Q: The target is UPF0235 protein KGY41_05715 from Desulfovermiculus: MYKADQCIQPQSQGCQIRIWVQPGAKKTELAGLYQGCIKVRLKAPPVDNKANRELVAFLAHTLGLKPRHIRLTSGQNSRKKIFHIQMDAQPDVSSLRRALCP

The starting nanobody, numbered sequentially, is: QVQLQESGGGLVQAGGSLRLSCAASERSSSSSIFGWFRQAPGREREFLAQITWKGDVKYYAESVKDRTTISRDNAKNTVYLEMNNLNADDTGIYFCAANKKFASFFSAEFDYWGQGTQVTVSS

Modelled complex:
């Protein structure tokens, strides 16, 4: 059963990923689902560009992508963030859900 | 150092399926990404699919996504490509490739290549 299917939505040029940030963690890590978002514990507060760059790097590493494929499209200064993955290839959404919701 | 060997090519009837295997000589921990490409006569090498070694994240070329599956068996150190509903345009040499760092949908960014296996689709 895909509890994460509202968090990852396929689009014609990739997909959209909804993230909920839990700040103040000792390390950045995946933490399951929260309110229709993939929950990520983040060392930095979620309210500046350094924290957003840290989150992009984390997502790129987790998904085996270069950071340029991942754009923050909403929530620059918010715990709820929306990212767009842009690429010529189509991601397999089931495999993305498994990687982001272990 | 990764050495790659494809197998499973040959003659296939139109409407049929192929299942290719790529045996890697090195354990998965030394390679991050495996991919499949193909090259038809007179054409450039075309990306088909890739899979990350950790996390099992999969990516497919738009043109084949509806009929293609990439998978792997870590115990056998082997990556597979299955493609259904073949037609004459699927004829070509199919290559397995590996990259130690990042996903890349471009052949120029893959470090290691197999010798390729011929697939011929007949009516």
């Amino acid at each position: 059963m895909y509890k994460a299917d509202q968090c990852i939505q396929p689009q014609s040029q990739g997909c959209q990923i909804r993230i909920w940030v839990q700040p103040g963690a000792k390390k950045t890590e995946l933490a399951g689902l929260y309110q229709g978002c993939i929950k990520v514990r983040l060392k930095a507060p979620p309210v500046d560009n350094k924290a957003n760059r840290e989150l992009v790097a984390f997502l790129a590493h987790t998904l085996g992508l270069k950071p340029r494929h991942i754009r923050l499209t909403s929530g620059q200064n918010s715990r709820k963030k929306i990212f767009h993955i842009q690429m010529d290839a189509q991601p397999d959404v089931s495999s993305l859900r498994r990687a982001l919701c272990p | 150092q990764v050495q790659l060997q494809e197998s499973g090519g040959g003659l296939v009837q139109a409407g049929g399926s192929l299942r290719l295997s790529c045996a890697a000589s090195e354990r998965s921990s030394s390679s991050s990404i495996f991919g499949w490409f193909r090259q038809a006569p007179g054409r450039e090498r075309e990306f088909l699919a890739q899979i990350t070694w950790k996390g099992d994240v999969k990516y497919y070329a738009e043109s084949v996504k509806d009929r293609t599956t990439i998978s792997r068996d870590n115990a056998k150190n082997t990556v597979y490509l299955e493609m259904n509903n073949l037609n004459a345009d699927d004829t070509g040499i199919y290559f397995c490739a590996a990259n130690k760092k990042f996903a890349s949908f471009f052949s120029a960014e893959f470090d290691y290549w197999g010798q390729g296996t011929q697939v011929t689709v007949s009516s």

A: All the structures and outcomes that follow are computed predictions about the interface, not measurements.

Q: What does Y59Q+F102Q do to the binder?

A: Binder Y59 hydrogen-bonds to the target's L63 backbone and rests against its L65, M87 and P91, while binder F102 touches target K66. The variant ranks far worse, with no reliable pose. Exchanging two aromatic rings for polar glutamines probably sacrifices nonpolar packing.

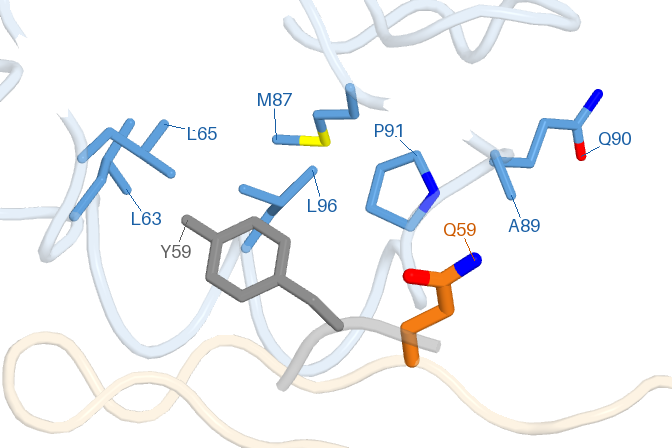
Y59Q near target L63, L65, M87 and P91, with the old side chain gray, the new one orange and target residues blue. The close-ups each come from a single predicted structure, whose polar contacts are dashed; the description keeps to bonds found in a majority of the models.

Q: What about V57N+F102M?

A: V57 contacts target L63, and F102 lies against target K66. The pair is predicted to be very harmful. The binder's placement becomes uncertain, perhaps because asparagine suits a leucine neighbor poorly.

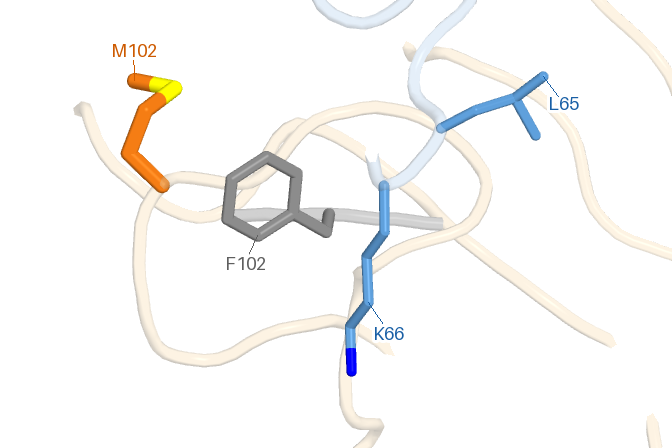
F102M near target L65 and K66, overlaid on the parent's pose.

Q: And V57N+F102Y?

A: The same contacts with target L63 and K66 are at stake, and this ranks far worse than the parent. No dependable pose emerges, so keeping a ring at 102 is not enough alongside N57.

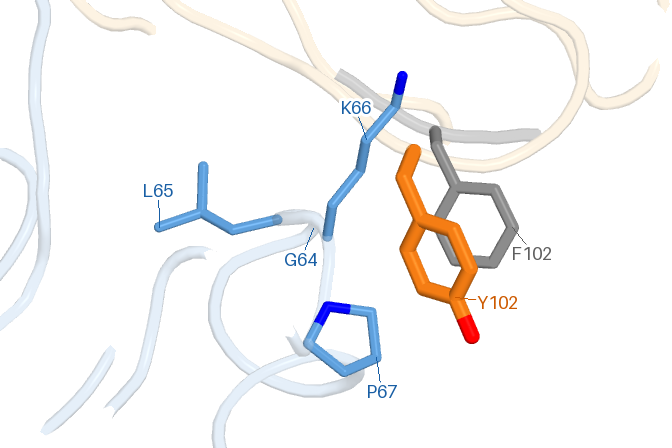
F102Y beside target G64, L65, K66 and P67.

Q: How does V57H+F102Y fare?

A: Replacing those partners of target L63 and K66 this way is predicted to be strongly harmful. The complex is unresolved, and neither mutation can be blamed alone.

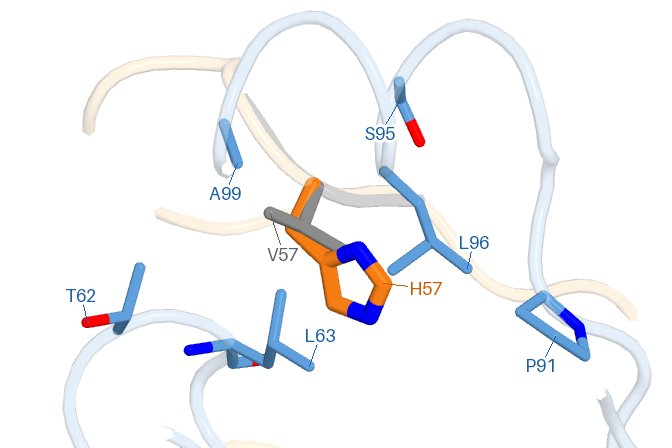
V57H near target L63, S95 and L96, overlaid on the parent's pose.

Q: What happens with D56P+F105P?

A: D56 only grazes target S95 and R98, whereas F105 covers target L65, M87 and A89. The result ranks far worse and has no trustworthy pose. Prolines restrict the backbone and may distort CDR2 and CDR3.

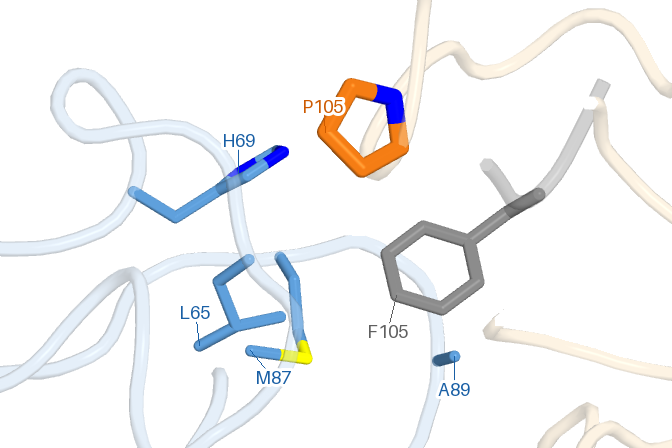
F105P near target L65, M87 and A89, overlaid on the parent's pose.

Q: And V57Y+K58T?

A: V57 meets target L63, and K58 makes backbone hydrogen bonds with target D92 and S95, though it sits near the like-charged target R98. This is predicted to be very harmful. With the placement unclear, crowding by tyrosine is only a guess.

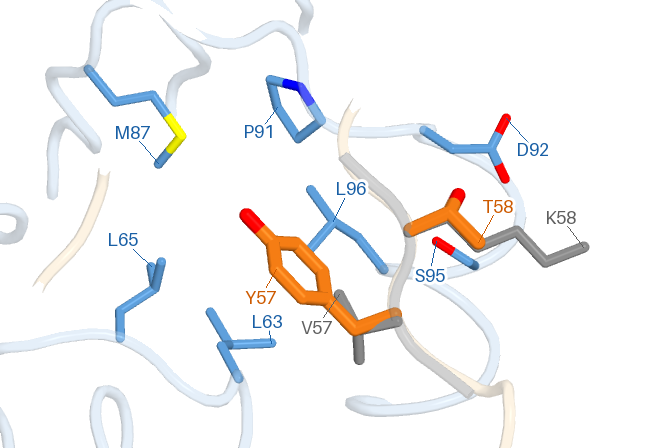
V57Y+K58T near target L63, D92 and S95, overlaid on the parent's pose.

Q: What does T52Y+K54R do?

A: In CDR2, T52 brushes target L63 and G64, and K54 has no lasting contact. The variant ranks far better and becomes the parent. Y52 hydrogen-bonds to the target's H61 backbone and lies along H61 through G64, while R54 also reaches H61. The larger side chains probably fill unused space at this helix end.

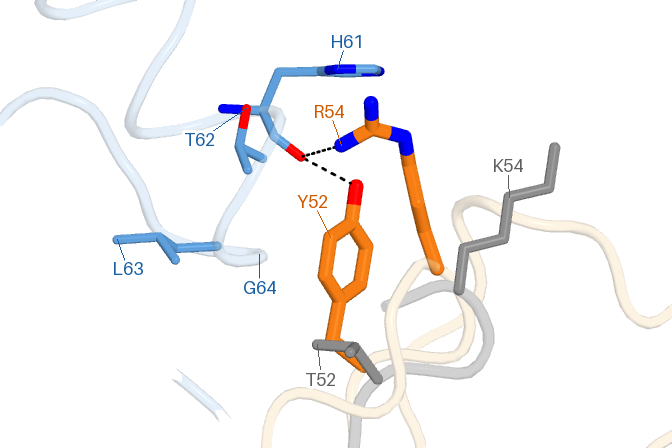
T52Y+K54R beside target H61, T62, L63 and G64.

Q: How about Y59S+F105Y?

A: Both original rings lean on target L65 and M87, and changing them is predicted to be highly harmful. The binder shifts: S59 bonds to the target's Q90 backbone, Y105 skims target R68, and Y52 loses target H61. Serine seems too small to stand in for the ring.

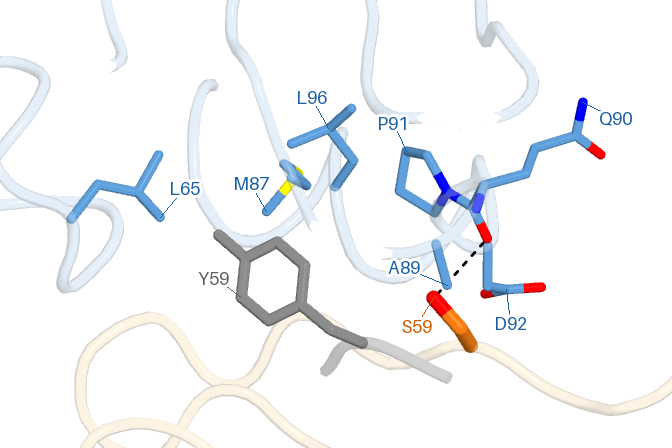
Y59S near target L65, M87, Q90 and P91.

Q: And K58S+F102Y?

A: K58 bonds through its backbone to target D92 and S95, and F102 now touches target L65 and K66. The variant ranks far worse. Y102 adds target A60 and P67, but S58 keeps only the S95 bond, and R54 leaves target H61. The CDR2 losses may outweigh the added packing.

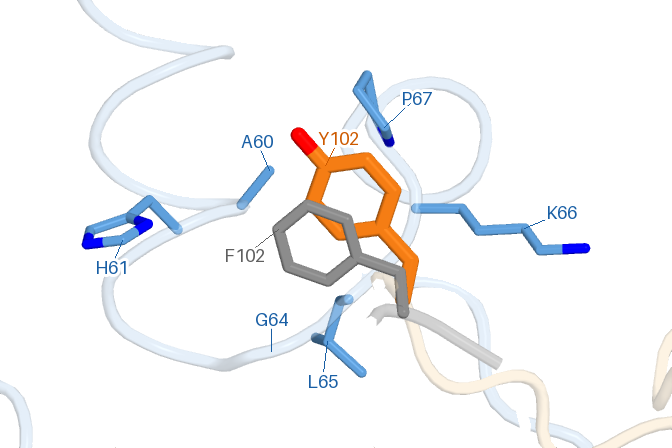
F102Y beside target A60, L65, K66 and P67.

Q: What comes of G55N+F105Q?

A: G55 has no consistent partner, and F105 sits on target L65, M87 and A89. The pair is predicted to be helpful and is carried forward. N55 hydrogen-bonds to the target's T62 backbone and touches its A99, while Q105 retains target M87. The new bond plausibly offsets the lost ring, even though R54's packing on target H61 and binder E62's bond to target Q90 also go.

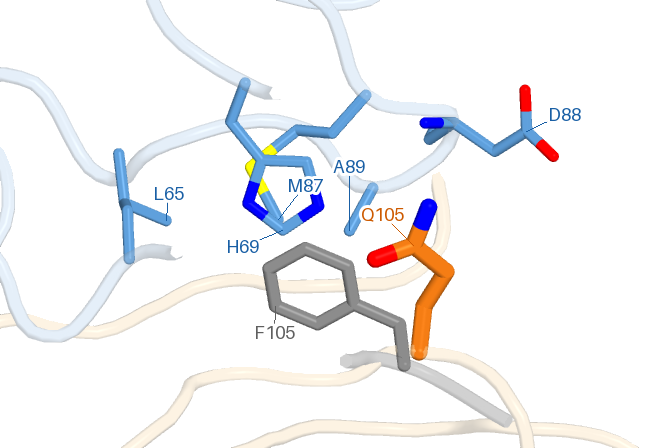
F105Q near target L65, M87 and A89.

Q: What about R54S+Y59L?

A: R54 now only grazes target H61, while Y59 retains its bond to target L63 and its nonpolar contacts. This ranks far worse. L59 touches target M87 and P91 but lacks the bond, and the pose moves, suggesting that hydrophobicity alone is insufficient here.

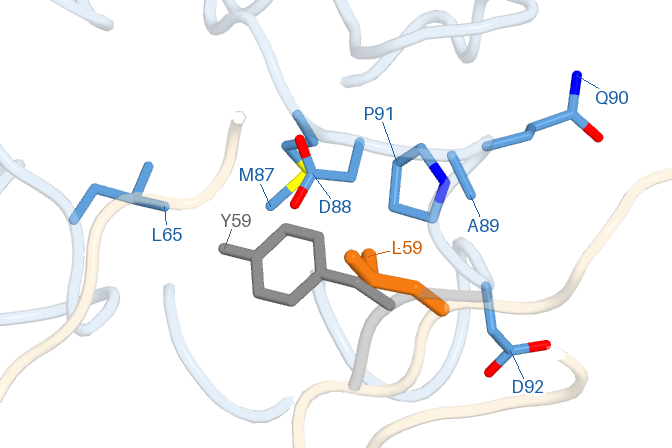
Y59L near target L65, M87 and P91.

Q: And Y52L+N55V?

A: Y52 and N55 bond to the backbone of target H61 and T62, respectively. Their replacement is predicted to be very harmful. L52 touches just target L63, and V55 hardly reaches the target. Neither side chain can hydrogen-bond, and a new salt bridge from binder D56 to target R98 apparently cannot repay the lost bonds and packing.

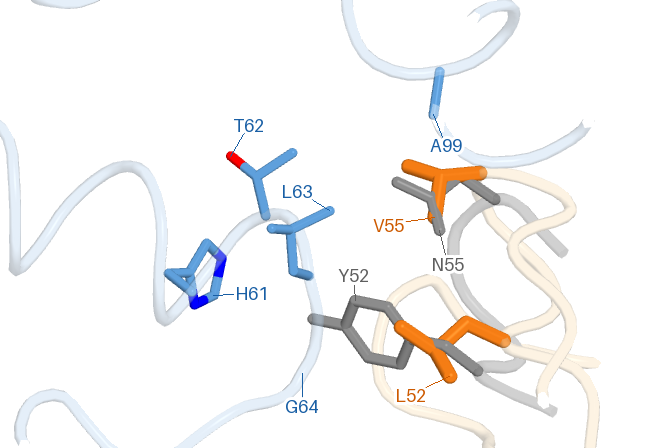
Y52L+N55V near target H61, T62, L63 and A99.

Q: How does R54E+Y59D do?

A: R54 lightly touches target H61, and Y59 nestles against target L65, M87 and P91. The variant ranks far worse, without a credible pose. Burying aspartate's charge against that nonpolar patch is probably costly.

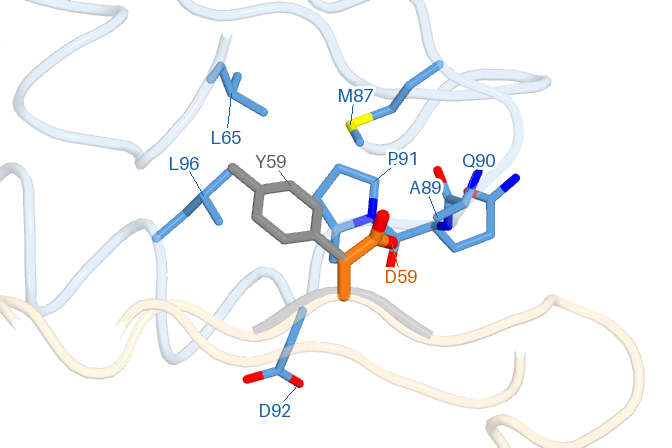
Y59D near target L65, M87 and P91, overlaid on the parent's pose.

Q: What about A103V+F106K?

A: In CDR3, A103 pairs backbone to backbone with target G64 and touches target L65, while F106 skims target D88. This ranks better and becomes the parent. V103 keeps those contacts and adds packing on G64, while K106 finds no steady partner. A snugger valine may explain the gain, although the mutations are not separated and some contacts disappear, including binder E109's salt bridge to target K66.

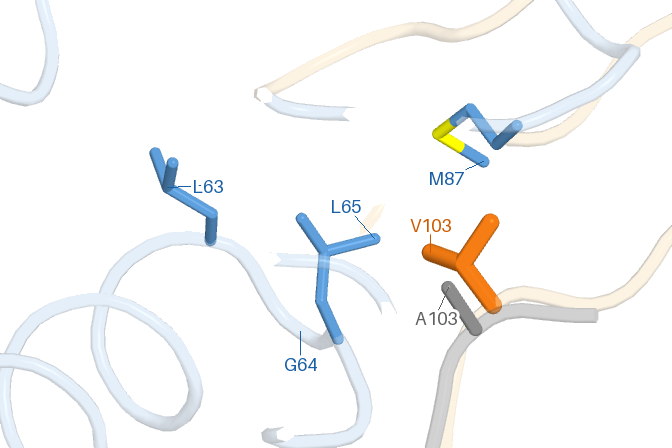
A103V beside target G64 and L65.

Q: And R54K+Y59T?

A: In this parent, R54 hydrogen-bonds to target H61, and Y59 to the target's L63 backbone. The change is predicted to be strongly harmful. Both bonds vanish, with K54 scarcely in contact and T59 against target M87, A89 and Q90. Threonine likely lacks tyrosine's reach.

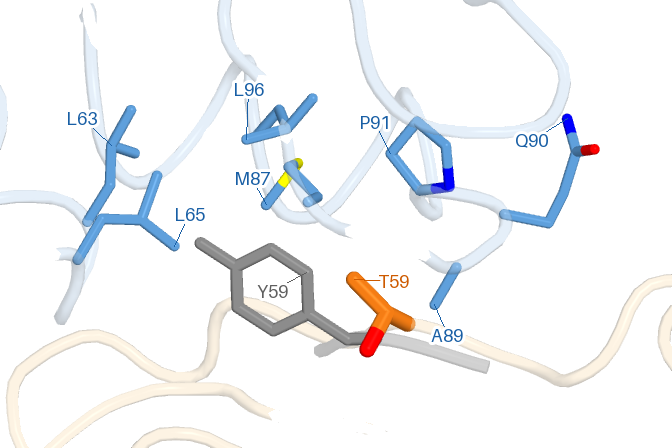
Y59T near target L63, M87, A89 and Q90.

Q: What does R54W+K58E do?

A: R54 engages target H61, and K58 holds target D92 and S95. The variant ranks far worse. No reliable pose shows why, though tryptophan may be too bulky and glutamate may repel D92.

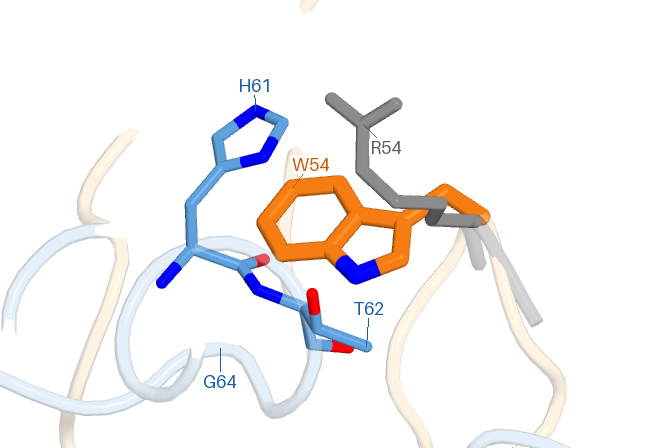
R54W near target H61, T62 and G64, overlaid on the parent's pose.

Q: How about Y52F+D56E?

A: Y52 bonds to the target's H61 backbone and covers its T62 through G64, while D56 brushes target S95. The pair is predicted to be harmless, ranking about the same, and the parent stays. F52 keeps the packing without the bond, E56 still brushes S95, and R54 gains a bond to the H61 backbone. The ring may matter more than its hydroxyl, or R54 may compensate.

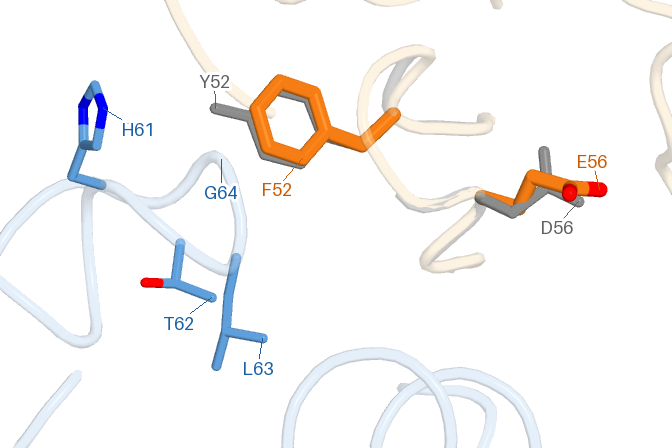
Y52F+D56E with target H61, T62, L63 and G64.

Q: Which design is best overall?

A: T52Y+K54R+G55N+A103V+F105Q+F106K, which ranks far better than the start and has a confidently predicted interface: QVQLQESGGGLVQAGGSLRLSCAASERSSSSSIFGWFRQAPGREREFLAQIYWRNDVKYYAESVKDRTTISRDNAKNTVYLEMNNLNADDTGIYFCAANKKFVSQKSAEFDYWGQGTQVTVSS

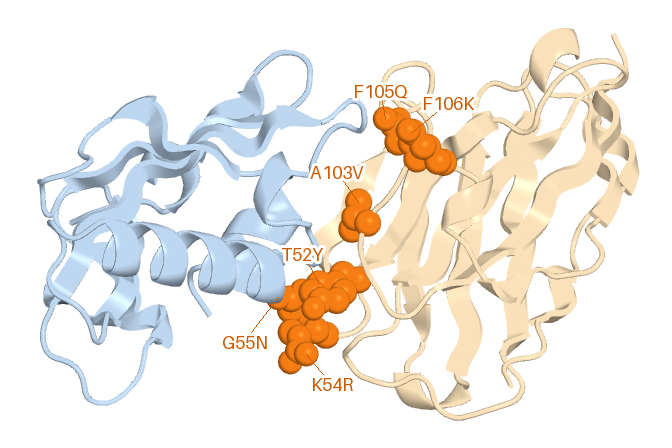
The final complex, with the target pale blue, the binder pale orange and mutated side chains as orange spheres.

Q: What does this target want from a binder?

A: The predictions favor hydrogen bonds to the target's backbone, supported by close packing. Binder position 59 appears to need tyrosine, which reaches target L63 while covering L65, M87 and P91. Along target H61 through G64, they favor an aromatic ring at binder 52, arginine at 54 and asparagine at 55. Binder K58, Y60 and V103 supply backbone bonds to target D92, Q90 and G64, respectively, with a small nonpolar side chain suiting 103. Glutamine is acceptable at 105, where it ends up bonded to the target's A89 backbone.

The predictions disfavor smaller residues at binder 59, aliphatic replacements at 52 and 55 together, prolines at 56 and 105 together, and the tested changes to V57, K58 and F102. Because every mutation comes in a pair, these single-position preferences remain inferences.